Side-chain swaps in a minibinder against anaphase-promoting complex subunit 10

Target, from Kickxellaceae (possibly one domain of the protein): MATDYSKLPNISAQGTWTVSSTKHGFGIENLHDGNVETFWQSDGHQPHSISVQFPKRHQIHAVSLYLDIDKDESYTPCRVAICAGTNQYDKQLVKDEVFTNEPRGWVDFRLTDIDGPMLMAHFLHIEIPLNYENGKDVRVRMVRVLGPPPSEEKFRREHILPYTSQEFYMYESLR

Starting binder, 64 residues: LTERQLRQAVYDLLDDDANAHYERLAKTLAGTPDKEEAARISDQFSREFNVKFDAVLAELKAAQ

In silico complex, binder last:
Amino acid sequence: MATDYSKLPNISAQGTWTVSSTKHGFGIENLHDGNVETFWQSDGHQPHSISVQFPKRHQIHAVSLYLDIDKDESYTPCRVAICAGTNQYDKQLVKDEVFTNEPRGWVDFRLTDIDGPMLMAHFLHIEIPLNYENGKDVRVRMVRVLGPPPSEEKFRREHILPYTSQEFYMYESLR
Amino acid sequence: LTERQLRQAVYDLLDDDANAHYERLAKTLAGTPDKEEAARISDQFSREFNVKFDAVLAELKAAQ
């Protein structure tokens, strides 16, 4: 599992990242410095969040968080909800996971259905509503957005369109 | 169709528009060093696109 995700293209740098709040000295730069010893820490109210806005639509295979309950204790997330879409005002829930095992390292959230349509998005919102031990603030040490293996980027299922009527064709013209 | 399916259809219809919109945002942010102004601009771009998205979604719902 970790080996498969480590080989996937990391598209994180192609987007603009934001967080819901920041404890002074523990900002968003610590999510992207390649250093598992640094972390972003929140200082606002739950739920906490990490978001990314891409300039182009990407196929999203997975999102990964680097977490360490042994170091972070009650700051460690125990539930993560991921939304995807165009922007913060137009997004849909695509995964809501309650952890069954205490995290020590990379936690990967697969977002591509094996037999279903590919997840395509301009925007991801990683919501963290709950921590272990009923903790209030969160720490995350790294975050990654992972695209599919290069051979799978060419594979796309046709989207199911609600209409093949003149109404649908008119909407295509308005683009 | 479900709400999810309709929203996916709208997103697919607006894919080129979204790419152009958010490529323009990225270029604007590259020239905007002030973080507070960058955040305001990002929010404005999102709200503008959402108006178009919601309008198309409403038309698809009315056509069902």
């Amino acid at each position: 599992m970790a080996t498969d995700y480590s080989k996937l293209p990391n598209i994180s740098a192609q987007g603009t990242w934001t967080v819901s709040s920041t404890k002074h000295g523990f900002g968003i730069e610590n999510l992207h410095d390649g250093n598992v010893e640094t972390f972003w820490q929140s200082d606002g109210h739950q739920p906490h969040s990490i978001s990314v806005q891409f300039p182009k639509r990407h196929q999203i295979h997975a999102v990964s968080l680097y977490l360490d309950i042994d170091k972070d204790e009650s700051y460690t997330p125990c539930r993560v909800a991921i939304c995807a879409g165009t922007n913060q005002y137009d997004k849909q829930l695509v995964k809501d996971e309650v952890f069954t095992n205490e995290p020590r390292g990379w936690v990967d959230f697969r977002l591509t259905d094996i037999d279903g349509p590919m997840l395509m998005a301009h925007f991801l919102h990683i919501e963290i509503p709950l921590n272990y031990e009923n903790g209030k603030d969160v720490r995350v040490r790294m975050v990654r957005v992972l695209g599919p293996p290069p051979s799978e980027e060419k594979f796309r299922r046709e989207h199911i369109l609600p209409y093949t009527s003149q109404e649908f064709y008119m909407y295509e013209s308005l683009r | 169709l479900t709400e999810r399916q309709l929203r996916q259809a709208v997103y697919d219809l607006l894919d080129d528009d979204a790419n152009a919109h958010y490529e323009r945002l990225a270029k604007t942010l590259a020239g905007t060093p002030d973080k507070e102004e960058a955040a305001r601009i990002s929010d404005q771009f999102s709200r503008e696109f959402n108006v178009k998205f919601d309008a198309v979604l409403a038309e698809l719902k009315a056509a069902q």

The site centred on two target loops, P55 to R57 and G85 to D90, with Q53, Q92, L93 and H122 on neighbouring strands. The binder's first helix ran from target Q92 past H122 to the basic pair K56 and R57, while its second helix lay along the loop bearing Y89. All structures were modelled, and every verdict on binding is a prediction from the modelled interface, not a measurement. Each trial was built on and compared with the best design so far, called the parent.

Trial 1. L13F scored level with the parent. In the first helix, binder L13 had offered only a backbone hydrogen bond to target R175. Phenylalanine kept it and rested against target F168, Y171 and E172, while binder E23 slipped off target P55. The added aromatic contact brought no net predicted gain, and the swap was dropped.

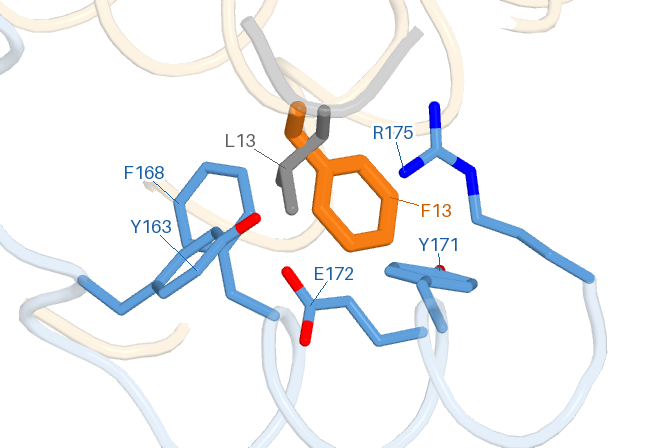
L13F, with the old side chain gray, the new one orange and target residues, including F168, Y171, E172 and R175, blue. Only one of the repeated predictions is pictured each time, with dashes for its possible hydrogen bonds; a bond that most other predictions lack is treated as absent in the text.

Trial 2. L6I was predicted to be severely damaging. Binder L6, in the first helix, had no consistent target contact, yet the variant could not be placed reliably. Isoleucine branches close to the backbone and suits helices less well than leucine, but the contacts did not explain the loss.

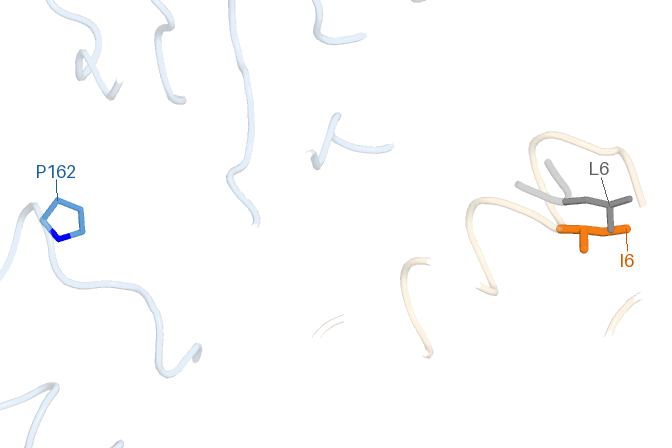
L6I, shown with target P162.

Trial 3. With R47K, the modelled interface deteriorated. From the second helix, binder R47 had both leaned on and hydrogen-bonded to target Y89; lysine only leaned on it. The binder also shifted, and its R4 lost a hydrogen bond to the target L93 backbone. Arginine's longer reach and flat guanidinium group probably suited the tyrosine better.

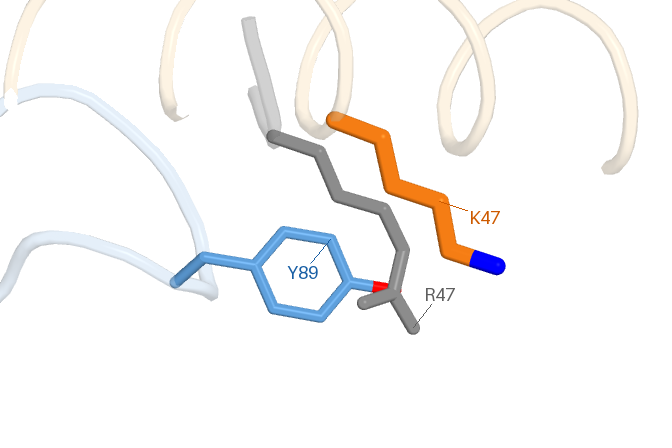
R47K beside target Y89.

Trial 4. D15E with R47K scored far below the parent. Binder D15, in the first helix, had formed a salt bridge with target R57, and the variant had no dependable binding arrangement. Since R47K alone cost less, glutamate's extra length probably added to the harm despite preserving the charge.

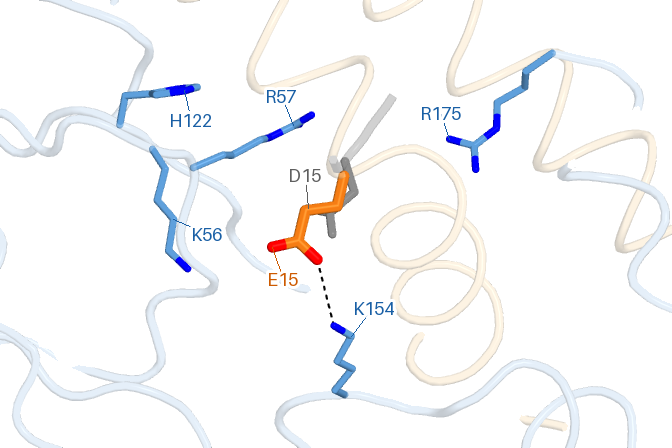
D15E among target residues including K56, R57 and H122.

Trial 5. The pair F49L and L60F was computed to be strongly unfavorable. In the binder's second helix, F49 had rested on target T86, whereas L60 had no regular partner. The variant's placement was uncertain, and the loss of one ring could not be separated from the addition of the other.

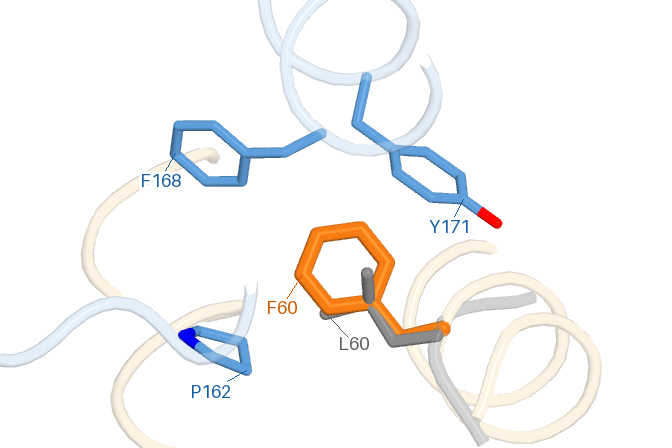
L60F laid onto the parent's pose, with target P162, F168 and Y171.

Trial 6. After N19D, the modelled interface deteriorated sharply. Binder N19, in the first helix, had hydrogen-bonded to target H122 and the backbone of R57; no trustworthy pose emerged with aspartate. The two side chains are alike in shape, so the likely causes were the missing amide donor and a charge placed against the target backbone.

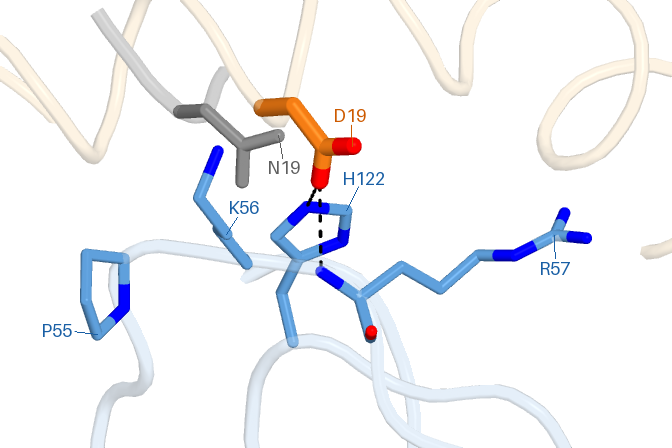
N19D with target P55, K56, R57 and H122.

Trial 7. L1M together with L60I scored below the parent. Neither binder position, at the N-terminus or late in the second helix, engaged the target consistently before or after. The binder moved, and its R4 traded a hydrogen bond to the target L93 backbone for one to Q92. Direct contacts did not account for that movement.

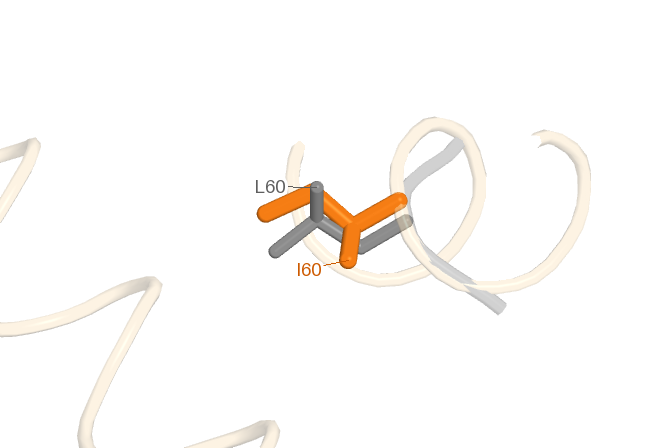
L60I, with the parent laid onto the new pose and no target residue near enough to draw.

Trial 8. F49Y was predicted to be highly damaging. Tyrosine still met target T86, but the pose changed: binder Y22 reached T86 too, and binder N50 left target Y89 and hydrogen-bonded to N87. The added hydroxyl may have been hard to accommodate where a plain nonpolar ring had fitted.

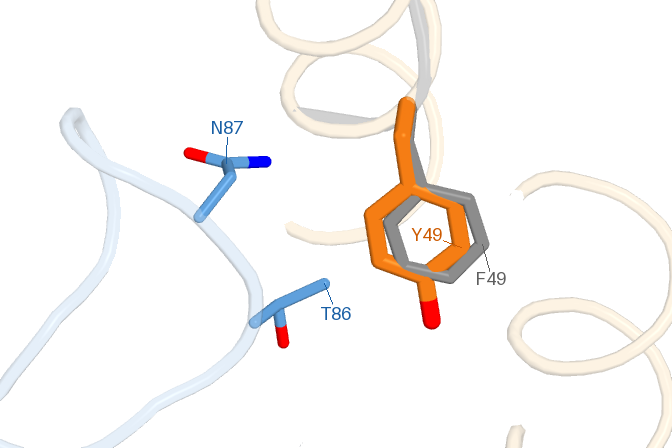
F49Y with target T86 and N87, the parent laid onto the new pose.

Trial 9. S46D scored far above the parent. Binder S46, in the second helix, had touched target N87 and Y89 and hydrogen-bonded through its backbone to N87. Aspartate preserved all this while adding packing and a hydrogen bond with target Q88. Its carboxylate, a good acceptor for a glutamine amide, probably completed the fit to this loop. This variant became the parent.

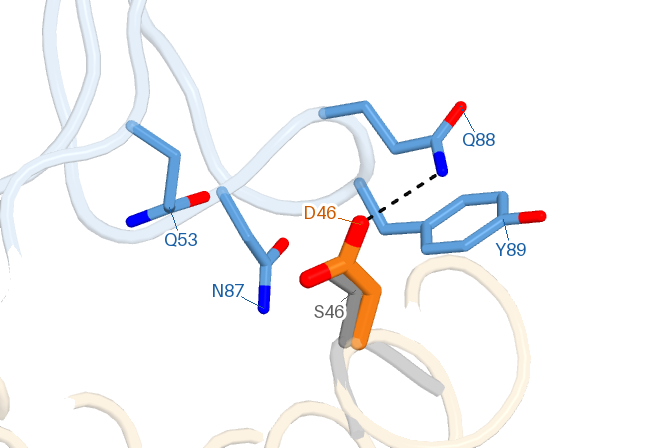
S46D with target Q53, N87, Q88 and Y89.

Trial 10. With Q8E and S42Q, one in each helix, the modelled interface improved. Binder position 8 went from grazing target R57 to grazing Q92, and position 42 newly brushed Q53. Around target D90, binder N50 gained contact, R7 lost its salt bridge and D54 brought a like charge close. Binder Y11 also left target R57 and A121. These mixed changes offered no clear explanation, and neither swap could be credited alone. Both were carried forward.

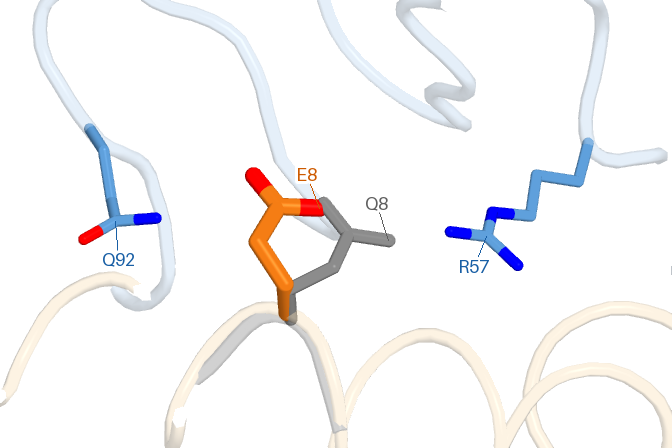
Q8E with target R57 and Q92, the old binder laid onto the new pose.

Trial 11. N19M plus F49S was computed to be very unfavorable. Methionine could not reproduce binder N19's hydrogen bonds to target H122 and the R57 backbone, and serine removed the ring that had covered target T86. Either loss might explain why the variant found no convincing placement.

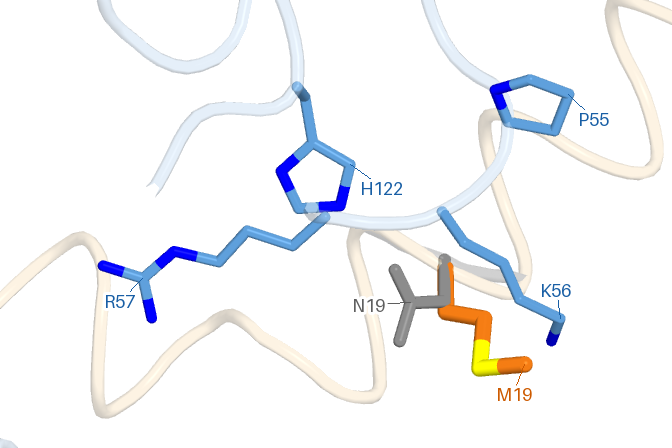
N19M laid onto the parent's pose, with target P55, K56, R57 and H122.

Trial 12. E23Q was predicted to be tolerated, without gain. This first-helix position stayed against target P55 but gave up its salt bridge with K56. That charge pair apparently contributed little, as is common when water competes for both partners. The parent was retained.

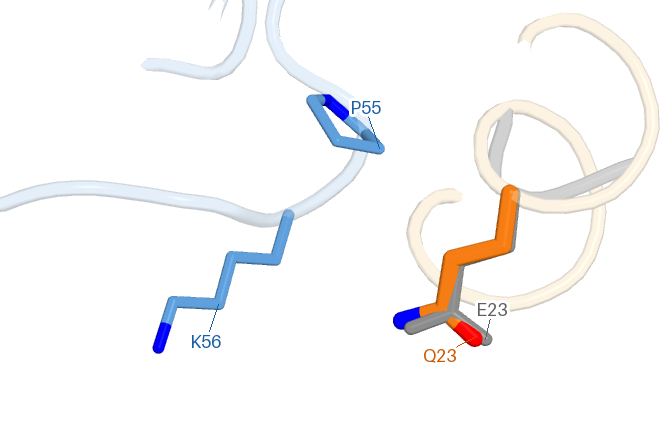
E23Q beside target P55 and K56.

Trial 13. R7Q combined with D15N scored far below the parent. Binder position 7 exchanged packing against target Q92 for a hydrogen bond to it. Position 15, now neutral, lost the salt bridge with target R57 and turned to R156, while binder R4 released target Q92 and L93. New hydrogen bonds from binder Y11 to target H122 did not compensate. The lost charge pair was a plausible cause, though it was not isolated.

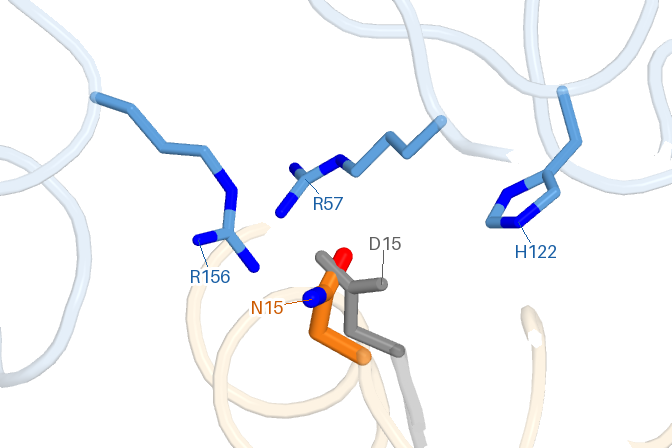
D15N with target R57, H122 and R156.

Trial 14. Under D15Y and R47E, the modelled interface deteriorated severely. One swap replaced an acid facing target R57 with a bulky ring; the other reversed the charge of a binder residue that had held target Y89. The variant could not be positioned with confidence, and each swap's share remained unknown.

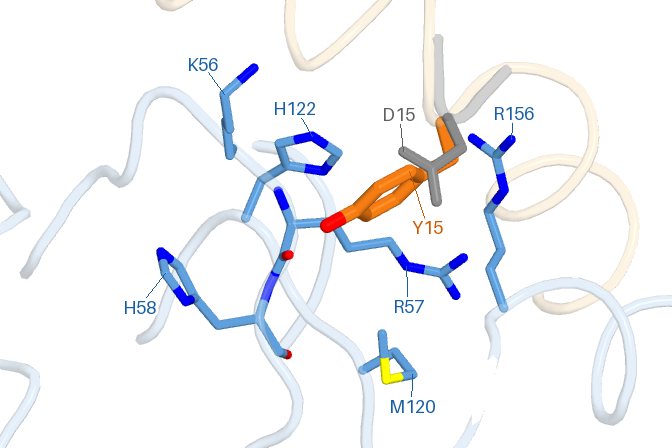
D15Y laid onto the parent's pose, with target residues including R57, H122 and R156.

Trial 15. L13F, tried on the current parent, was computed to be neutral. Binder L13 by now touched target Y171. Phenylalanine extended that contact to E172 and R175 and made a backbone hydrogen bond to the latter. As before, more contact at this edge brought no predicted benefit, and leucine stayed.

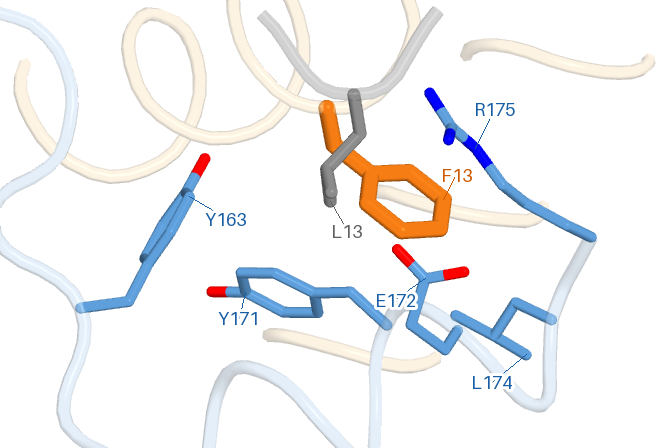
L13F with target residues including Y171, E172 and R175.

Trial 16. D54Y scored about the same as the parent. In the second helix, it removed a negative charge near target D90 and added a hydrogen bond to the target Y89 backbone. Other hydrogen bonds appeared, but binder L13, D46 and N50 lost packing against target Y171, Q88 and D90, respectively. Gains and losses may have cancelled, and the swap was not kept.

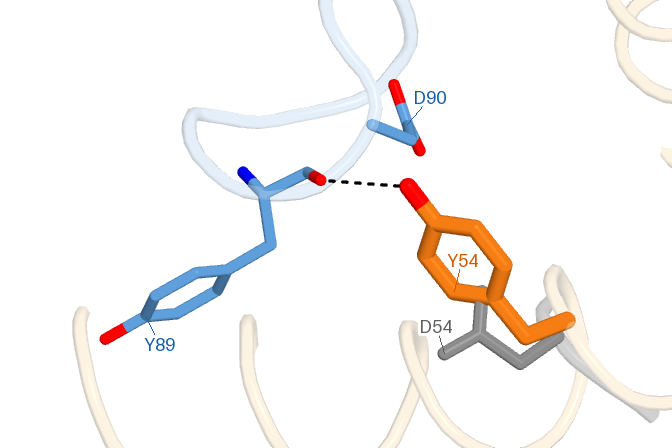
D54Y beside target Y89 and D90.

Trial 17. E3V with R47Y was predicted to be strongly damaging. Binder E3, early in the first helix, had only skimmed target Q92, and valine made no lasting contact. Tyrosine at 47 lost arginine's hold on target Y89 entirely. Binder R4 also let go of target Q92 and L93, although binder R7 regained its salt bridge with D90. The loss at Y89 fitted the earlier R47K result, but E3V could also have contributed.

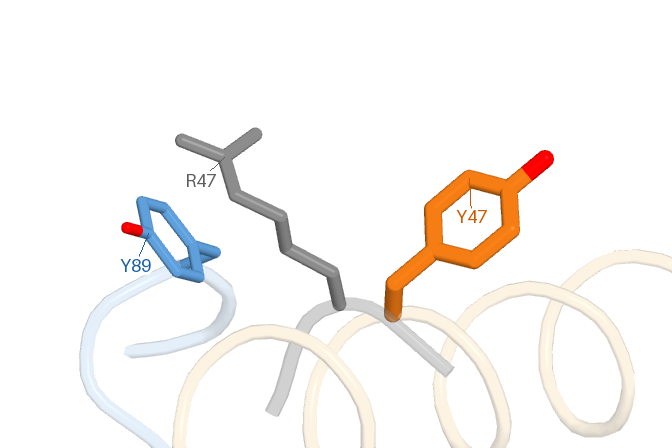
R47Y, shown with target Y89.

The best design overall carried Q8E, S42Q and S46D. It scored far above the starting binder, and its interface was predicted with confidence.

Final binder: LTERQLREAVYDLLDDDANAHYERLAKTLAGTPDKEEAARIQDQFDREFNVKFDAVLAELKAAQ

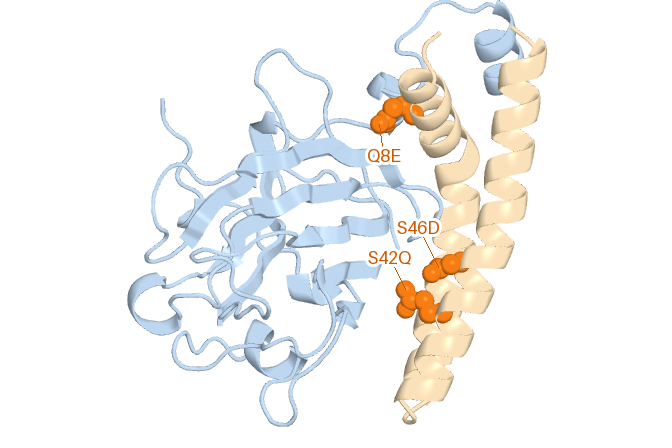
The final complex, with the target pale blue, the binder pale orange and the side chains changed by Q8E, S42Q and S46D as orange spheres.

The predictions favored a binder that met the target's N87, Q88 and Y89 with well-placed hydrogen-bonding groups. Aspartate at binder position 46 gave the clearest gain, alongside the untested D43, and arginine at 47 outperformed lysine. Next to these, target T86 was best served by phenylalanine at binder position 49, where even an added hydroxyl was costly. On the first helix, the models favored the neutral amide of N19 against target H122 and the R57 backbone. They also appeared to favor a short acid at binder position 15 facing R57, though that evidence came only from paired swaps.

The same predictions argued against assuming that similar side chains are interchangeable, since L6I, N19D, R47K and F49Y each did harm alone. Binder positions 13, 23 and 54 accepted the swaps tried, but adding aromatic contact or removing a charge there brought no expected gain in binding.